The target was an Spx/MgsR family RNA polymerase-binding regulatory protein from Enterococcus, possibly a single domain of it. The site was a mostly helical surface where several acidic side chains surround a patch of leucine and methionine, and the binder was an antibody Fv.

Target sequence: MITTVYTSHSSTSSRKAIQWFRDEEIPFREIRVTKDGVTRQQLIELLQLSDNGLEDLLKKKIDIEMINELSLSEAIELIVQKPDMLKAPIICNGKSILIGFNDEAIRMFIPREYRLFKLII

Starting Fv: VH: EVQLQQSGPELVKPGASVKVSCKASGYTFTSYRMYWVKQSHGKSLEWIGYILPSLEVISYNQKFKGKATLTVDKSSSTAFMHLNSLTSEDSAVYYCARRRRKNGRIRMYWGQGTSVTVSS VL: DIVLTQSPASLAVSLGQRATISCKASQSLFELPSDRLNWYQQKPGQPPKLLIYAATNLQSAIPARFSGSGSGTDFTLNIHPVQEEDAATYYCQQEFELPYTFGGGTKLEIK

The predicted pose of the binder on its target:
């Protein structure tokens, strides 16, 4: 299962995350949220992995009263229309999610075979 | 107290345009969708669309795309619906409405309605 | 678009008796945690008034003689005991998917 990195053009943290995957030679798929768009299915997958739902995925500046008034389906449709509401980067491999760039936490995306190799050496 | 005050009745000729206003008070205008609904005489209600003022996100019922245009003026907390190229089929009462969902509870607030009559 | 079919189109109910209004949806309206079906009352010259939301929840300030039941595609509004002020047209409405749609309405008369 390939790791997906959801990025924003204006995000320094997104660029750091992309560079990290390149430097580590880990396969990944980049989705530029405003340029490529984000699908309903992709958002559902991210929500399934988040600890606190939409609040975890959305920028702090987003009006939480506005979000809480919407149903989940309505909120997903809104984000599909305005994907720049999402934090960036969001990193996901289908089992784990990391929101934002973190030098230590991002290492959860190192494949098992890479980890085992490093322990032997 | 939440209030939605709509503009007064309109009597217009076919082919003309009309702009219905809905002035909101008593709540944070920008945080809530403003819905627009049409009701032809003796008929059911039809959802036209909504506008979410803070993000300027608009959704139209496909049936009303090209007929209705939704806008807001945030500084006056006023929503507008512009209807173009009017025909007799556009004669109806038009409502603005706002939903409030909190802790799983729903309230609806409606404007008093604006009658639009298209007459040749 | 989701079609909501109400029945009957009209009914006359004696004061104090039970009125039962049906709403059938062309597909399930369930989205966790509830069914996205509302009931409205409308009197001539007035905007609609929300009675029931999420299929079964009584809106605040609405008398307990109104109740909603059903799930999935089949929903019912009950009024018991019917009072004179209940003479109105009743609409079901779905908030499951855009465009939101209304039923055709049921006119209730008191006799």
């Amino acid at each position: 299962m390939i790791t997906t990195v959801y990025t924003s053009h204006s995000s320094t943290s997104s660029r750091k995350a992309i560079q990290w995957f390149r430097d580590e030679e880990i396969p990944f798929r980049e989705i530029r949220v405003t340029k490529d768009g984000v699908t309903r299915q992709q958002l559902i997958e991210l929500l399934q992995l988040s600890d606190n739902g939409l609040e975890d995925l959305l920028k702090k500046k987003i009006d939480i009263e506005m979000i809480n008034e919407l149903s989940l389906s309505e909120a997903i449709e809104l984000i599909v229309q305005k994907p720049d509401m999402l934090k960036a980067p969001i990193i996901c491999n289908g089992k784990s999610i990391l929101i934002g760039f973190n030098d230590e936490a991002i290492r959860m995306f190192i494949p098992r075979e890479y980890r085992l190799f490093k322990l032997i050496i | 107290e939440v209030q939605l005050q709509q503009s007064g009745p309109e009597l217009v000729k076919p082919g003309a345009s009309v702009k219905v206003s809905c002035k909101a008070s008593g709540y944070t205008f920008t945080s809530y969708r403003m819905y627009w609904v049409k009701q032809s005489h003796g008929k059911s209600l039809e959802w036209i669309g909504y506008i979410l003022p803070s993000l300027e996100v608009i959704s139209y019922n496909q049936k009303f795309k090209g007929k209705a245009t939704l806008t807001v003026d945030k500084s006056s907390s006023t929503a507008f619906m512009h209807l173009n190229s009017l025909t007799s089929e556009d004669s109806a009462v038009y409502y603005c409405a706002r939903r409030r969902r909190k802790n799983g509870r729903i309230r609806m607030y409606w404007g008093q309605g604006t009658s639009v009559t298209v007459s040749s | 678009d989701i079609v909501l079919t109400q029945s009957p189109a009209s009914l006359a109910v004696s004061l104090g008796q039970r009125a039962t209004i049906s709403c059938k949806a062309s597909q399930s309206l369930f989205e966790l945690p509830s069914d996205r079906l509302n009931w409205y009352q409308q009197k001539p010259g007035q905007p609609p008034k929300l009675l029931i939301y999420a299929a079964t929840n009584l809106q605040s300030a609405i008398p307990a003689r109104f109740s909603g039941s059903g799930s999935g595609t089949d929903f019912t509004l009950n009024i018991h005991p019917v009072q004179e002020e209940d003479a109105a047209t009743y609409y079901c409405q779905q908030e499951f998917e855009l465009p939101y749609t209304f039923g055709g309405g049921t006119k209730l008369e008191i006799k």

Nothing was measured in a lab, so every structure and outcome here was computed. Numbering runs sequentially along each chain and follows no antibody scheme.

At the start, heavy-chain CDR1 met target Asp63, Glu65 and Glu69, while CDR2 covered target Met66 and Leu78. Heavy-chain Arg33 and Arg99 and light-chain Tyr100 converged on target Glu74. Each variant was compared with the working design, the best one up to that point.

Carrying heavy-chain Y35W and light-chain R36I, the binder was predicted to attach far less firmly. Heavy-chain Tyr35 had only grazed target Glu74, and light-chain Arg36 had grazed target Ser71. The variant could not be placed reliably on the target, so its contacts were unknown. A bulky indole or the lost charge might have been responsible, and neither mutation was kept.

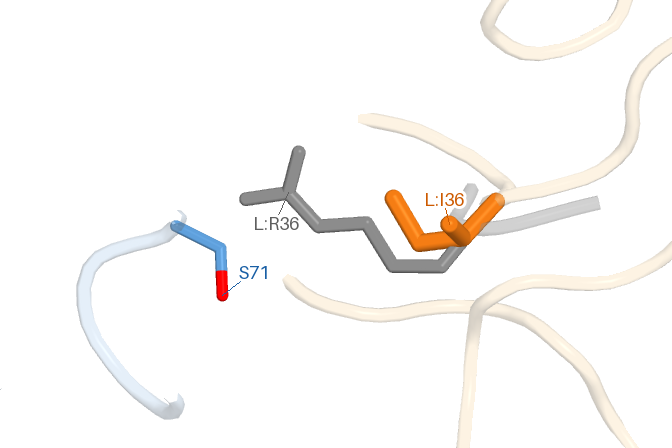
Light-chain R36I near target Ser71, with the old side chain in gray, the new one in orange and target residues in blue. Throughout, dashed lines are the polar contacts of just the one model drawn; some don't hold up in repeat predictions, and the text doesn't count them.

Predicted affinity after heavy-chain Y32I and light-chain E31Q was sharply reduced. Heavy-chain Tyr32 had hydrogen-bonded to target Glu65 and rested against Glu65 and Glu69, while light-chain Glu31 had bonded to the backbone of target Ser73. Isoleucine has no hydroxyl and glutamine no charge, but without a trustworthy binding geometry neither could be singled out. Both were dropped.

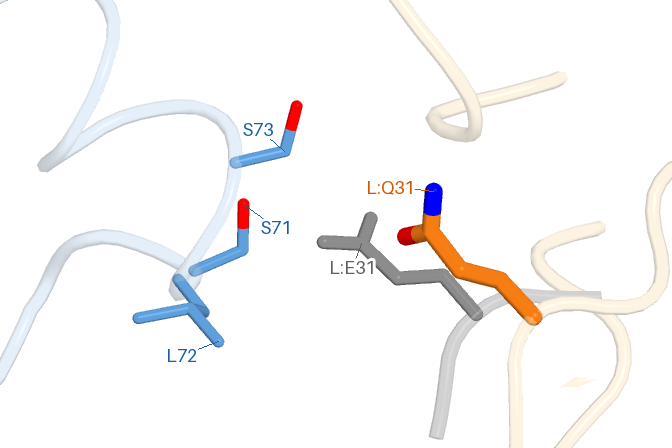
Light-chain E31Q beside target Ser71, Leu72 and Ser73, with the variant overlaid on the earlier design's pose.

With heavy-chain R33P/R99S, modelled binding improved. Arg33 in CDR1 had formed a salt bridge with target Glu74, and Arg99 in CDR3 with both Glu69 and Glu74. Pro33 kept only a contact with target Leu70, and Ser99 hardly reached Glu69. However, heavy-chain Tyr35 now hydrogen-bonded to target Glu74, and both it and heavy-chain Tyr50 settled against that side chain.

Removing two long arginines may have made room for the tyrosines, outweighing the lost salt bridges and the hydrogen bonds lost from heavy-chain Ser31 and light-chain Glu31. This pair became the working design.

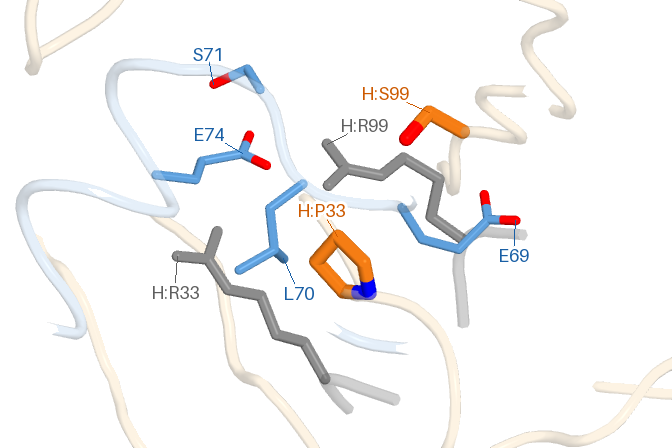
Heavy-chain R33P/R99S with target Glu69, Leu70, Ser71 and Glu74.

For heavy-chain R100N, the predicted binding outlook was neutral. Arginine and asparagine at this CDR3 position both just brushed target Glu69, so the charge apparently contributed little. A new hydrogen bond from heavy-chain Tyr50 to target Glu77 brought no clear benefit, and Arg100 stayed.

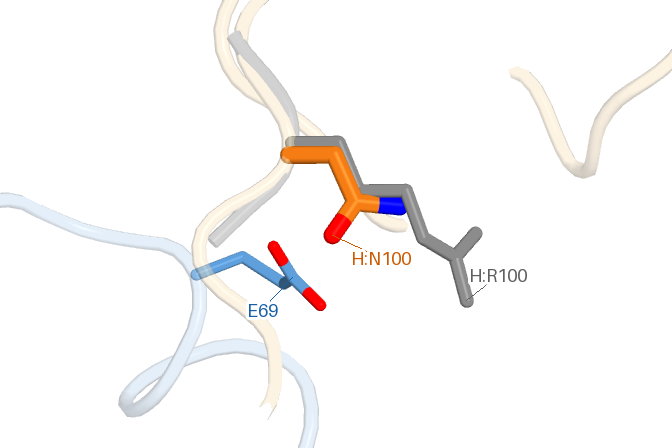
Heavy-chain R100N near target Glu69.

Heavy-chain V57Y appeared to boost predicted binding. In CDR2, valine had lain against target Leu78 and Lys82. Tyrosine kept those contacts, reached Gln81 and hydrogen-bonded to Glu77, plausibly because its ring covers more surface and ends in a hydroxyl. Heavy-chain Tyr50 also bonded to target Glu77 and light-chain Glu31 paired with target Arg40, although the backbone of heavy-chain Ile58 lost its bond to target Gln81. The mutation was carried forward.

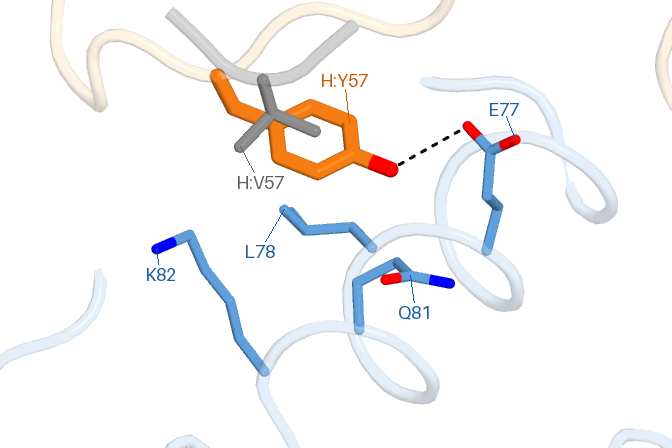
Heavy-chain V57Y with target Glu77, Leu78, Gln81 and Lys82.

With heavy-chain Y32R/S59G, the binder was expected to hold on less firmly. Arg32 kept the tyrosine's contact with target Glu69 and added a salt bridge. Gly59, though, lost the serine's hydrogen bond to target Glu77, and heavy-chain Tyr50 and Tyr57 lost theirs too. Disruption of that hydroxyl cluster was a plausible cause, but the mutations were not tried separately. The working design stood.

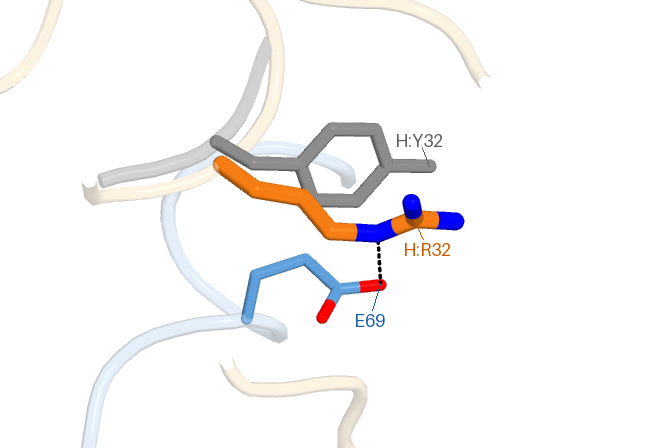
Heavy-chain Y32R beside target Glu69.

Computed affinity after heavy-chain S31K/R100S was improved. Ser31 in CDR1 had been only skimming target Met66, whereas the longer, positively charged lysine formed a salt bridge with target Asp63. Position 100 remained marginal to target Glu69. The new ion pair was the likelier explanation, though no variant isolated it, and both mutations entered the working design.

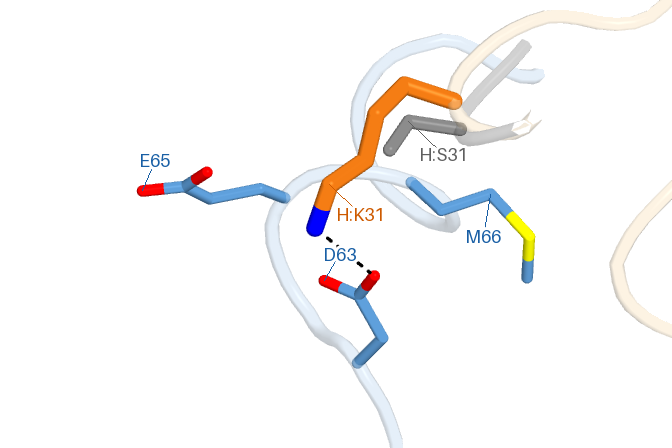
Heavy-chain S31K with target Asp63, Glu65 and Met66.

With heavy-chain Y35F/S100N, modelled binding deteriorated. Phenylalanine still sat against target Glu74 but lacked the hydroxyl that had hydrogen-bonded to it. Asn100, like the serine, scarcely met target Glu69. Since asparagine had been tolerated there earlier, the missing hydroxyl was the stronger suspect. Neither mutation was retained.

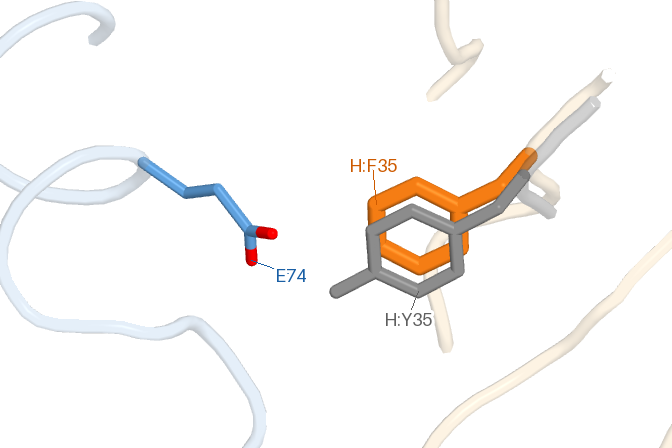
Heavy-chain Y35F beside target Glu74.

The predicted outlook for heavy-chain E56D/K102R was neutral. Neither acid at CDR2 position 56 made a lasting contact with the target. In CDR3, Lys102 had leaned on target Glu69 and formed a salt bridge with it, while arginine made only glancing contact. That bridge therefore seemed dispensable, and the working design was unchanged.

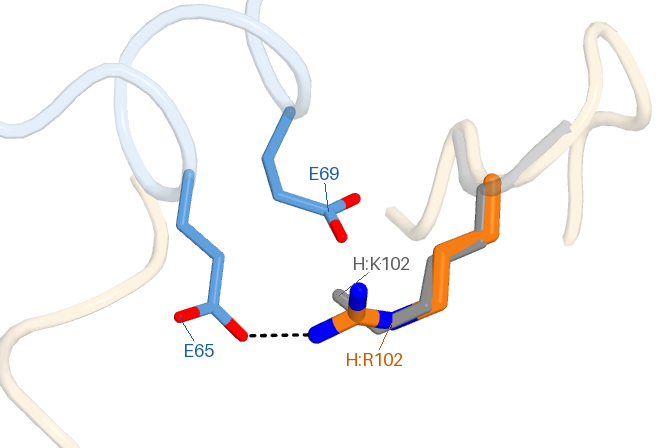
Heavy-chain K102R with target Glu65 and Glu69.

Heavy-chain S54G appeared to be neutral for predicted binding. This CDR2 serine had only brushed target Met66, and glycine made no consistent contact, so there was probably little to lose. The serine was kept.

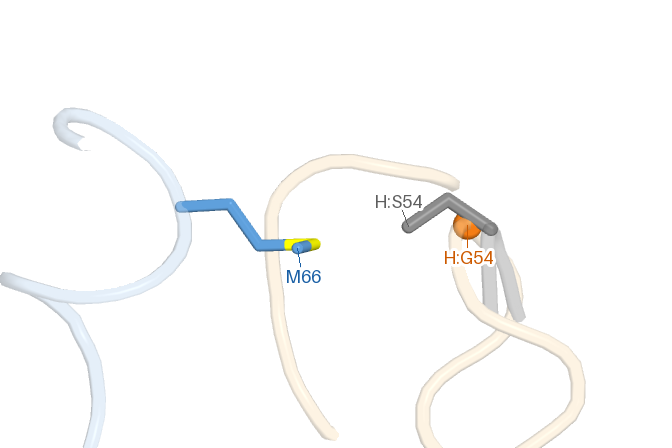
Heavy-chain S54G near target Met66.

Carrying heavy-chain R101L, the binder was predicted to attach much less firmly. Arg101 in CDR3 had lain along target Glu69, Leu70 and Ser71. Leucine preserved the backbone hydrogen bond to Glu69 but lost all of that packing. The long arginine side chain evidently mattered, probably for its reach and perhaps for its charge near an acidic surface. It stayed in place.

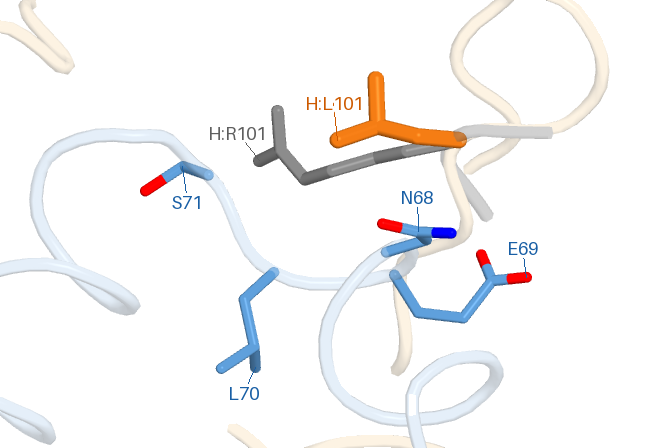
Heavy-chain R101L with target Asn68, Glu69, Leu70 and Ser71.

Predicted affinity after heavy-chain S54G/L55F was essentially unchanged. Gly54 again gave up a faint contact with target Met66. Leu55 had covered target Met66 and Leu78, and phenylalanine extended this to Ile62, Lys82 and Met85. The contacts did not explain why that wider coverage brought no gain, and the variant was set aside.

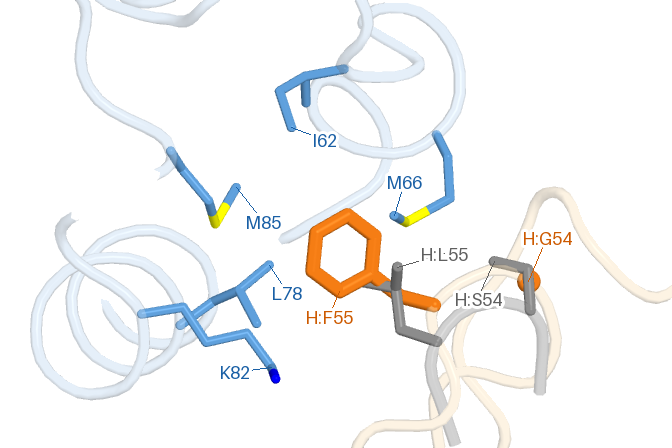
Heavy-chain S54G/L55F with target Ile62, Met66, Leu78, Lys82 and Met85.

With heavy-chain K102R and light-chain Q59D, modelled binding held steady. This time heavy-chain Arg102 kept the salt bridge to target Glu69, though without the lysine's packing. Light-chain position 59, in CDR2, had no stable target contact as either residue. Such a conservative exchange and an uninvolved position offered little to gain, and neither mutation was adopted.

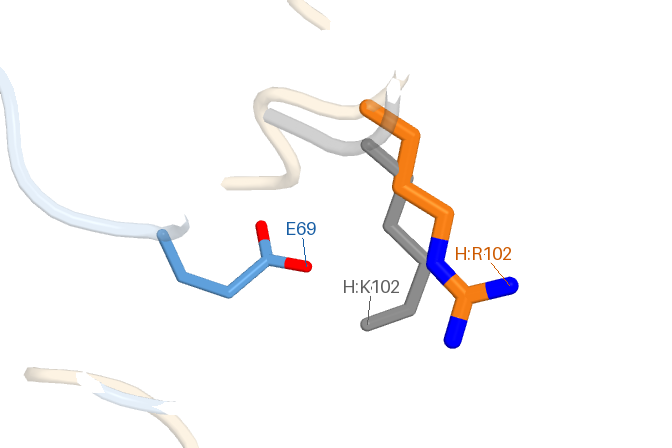
Heavy-chain K102R beside target Glu69.

For heavy-chain K102Y and light-chain L32Q, the computed outlook was neutral. Heavy-chain Tyr102 lost the lysine's hold on target Glu69 altogether, again suggesting that this salt bridge was optional. Light-chain position 32, in CDR1, only skirted target Gln48 as either leucine or glutamine. The working design remained as it was.

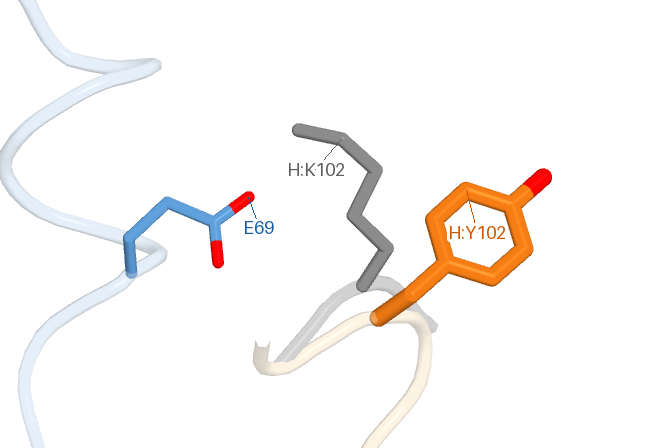
Heavy-chain K102Y near target Glu69.

The best design overall carried heavy-chain S31K/R33P/V57Y/R99S/R100S with the original light chain. Its predicted binding was far better than that of the starting Fv, and its interface was modelled with confidence.

Final Fv: VH: EVQLQQSGPELVKPGASVKVSCKASGYTFTKYPMYWVKQSHGKSLEWIGYILPSLEYISYNQKFKGKATLTVDKSSSTAFMHLNSLTSEDSAVYYCARSSRKNGRIRMYWGQGTSVTVSS VL: DIVLTQSPASLAVSLGQRATISCKASQSLFELPSDRLNWYQQKPGQPPKLLIYAATNLQSAIPARFSGSGSGTDFTLNIHPVQEEDAATYYCQQEFELPYTFGGGTKLEIK

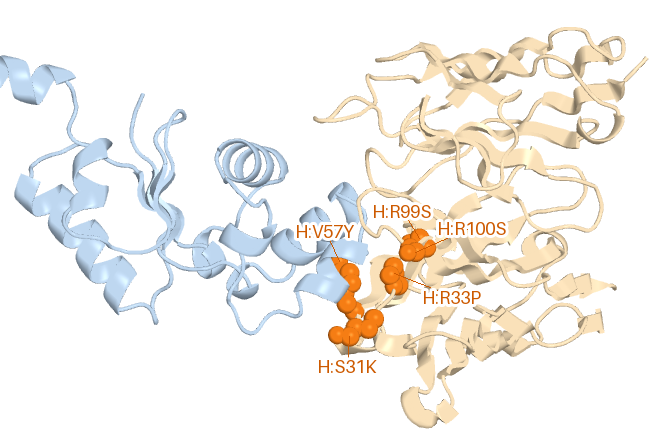
The whole final complex, with the target in pale blue, the binder in pale orange and side chains that differ from the start as orange spheres.

For this target, the predictions favored hydroxyl-bearing side chains around its Glu74 and Glu77. Heavy-chain Tyr35 and light-chain Tyr100 bonded to the first, and heavy-chain Tyr50, Tyr57 and Ser59 to the second. Small residues at heavy-chain 33 and 99, tried only together, suited that arrangement better than arginines.

Positive residues were favored selectively: arginine at heavy-chain 101 along target Glu69 to Ser71, and probably lysine at heavy-chain 31 facing target Asp63. Heavy-chain Leu52 and Leu55 supplied hydrophobic cover for target Met66, Leu70 and Leu78, with no predicted benefit from phenylalanine at 55. Light-chain Glu31 paired with target Arg40, and light-chain CDR3 made backbone hydrogen bonds to target Ser73. Heavy-chain 54, 56, 100 and 102 looked tolerant of the substitutions tried.

The clearest thing to avoid was trading heavy-chain Arg101 for leucine. On evidence from paired mutations only, the predictions also argued against removing the hydroxyls at heavy-chain 35 and 59, and for caution in replacing heavy-chain Tyr32 or light-chain Glu31 and Arg36. Despite the acidic site, adding salt bridges did not reliably improve predicted binding.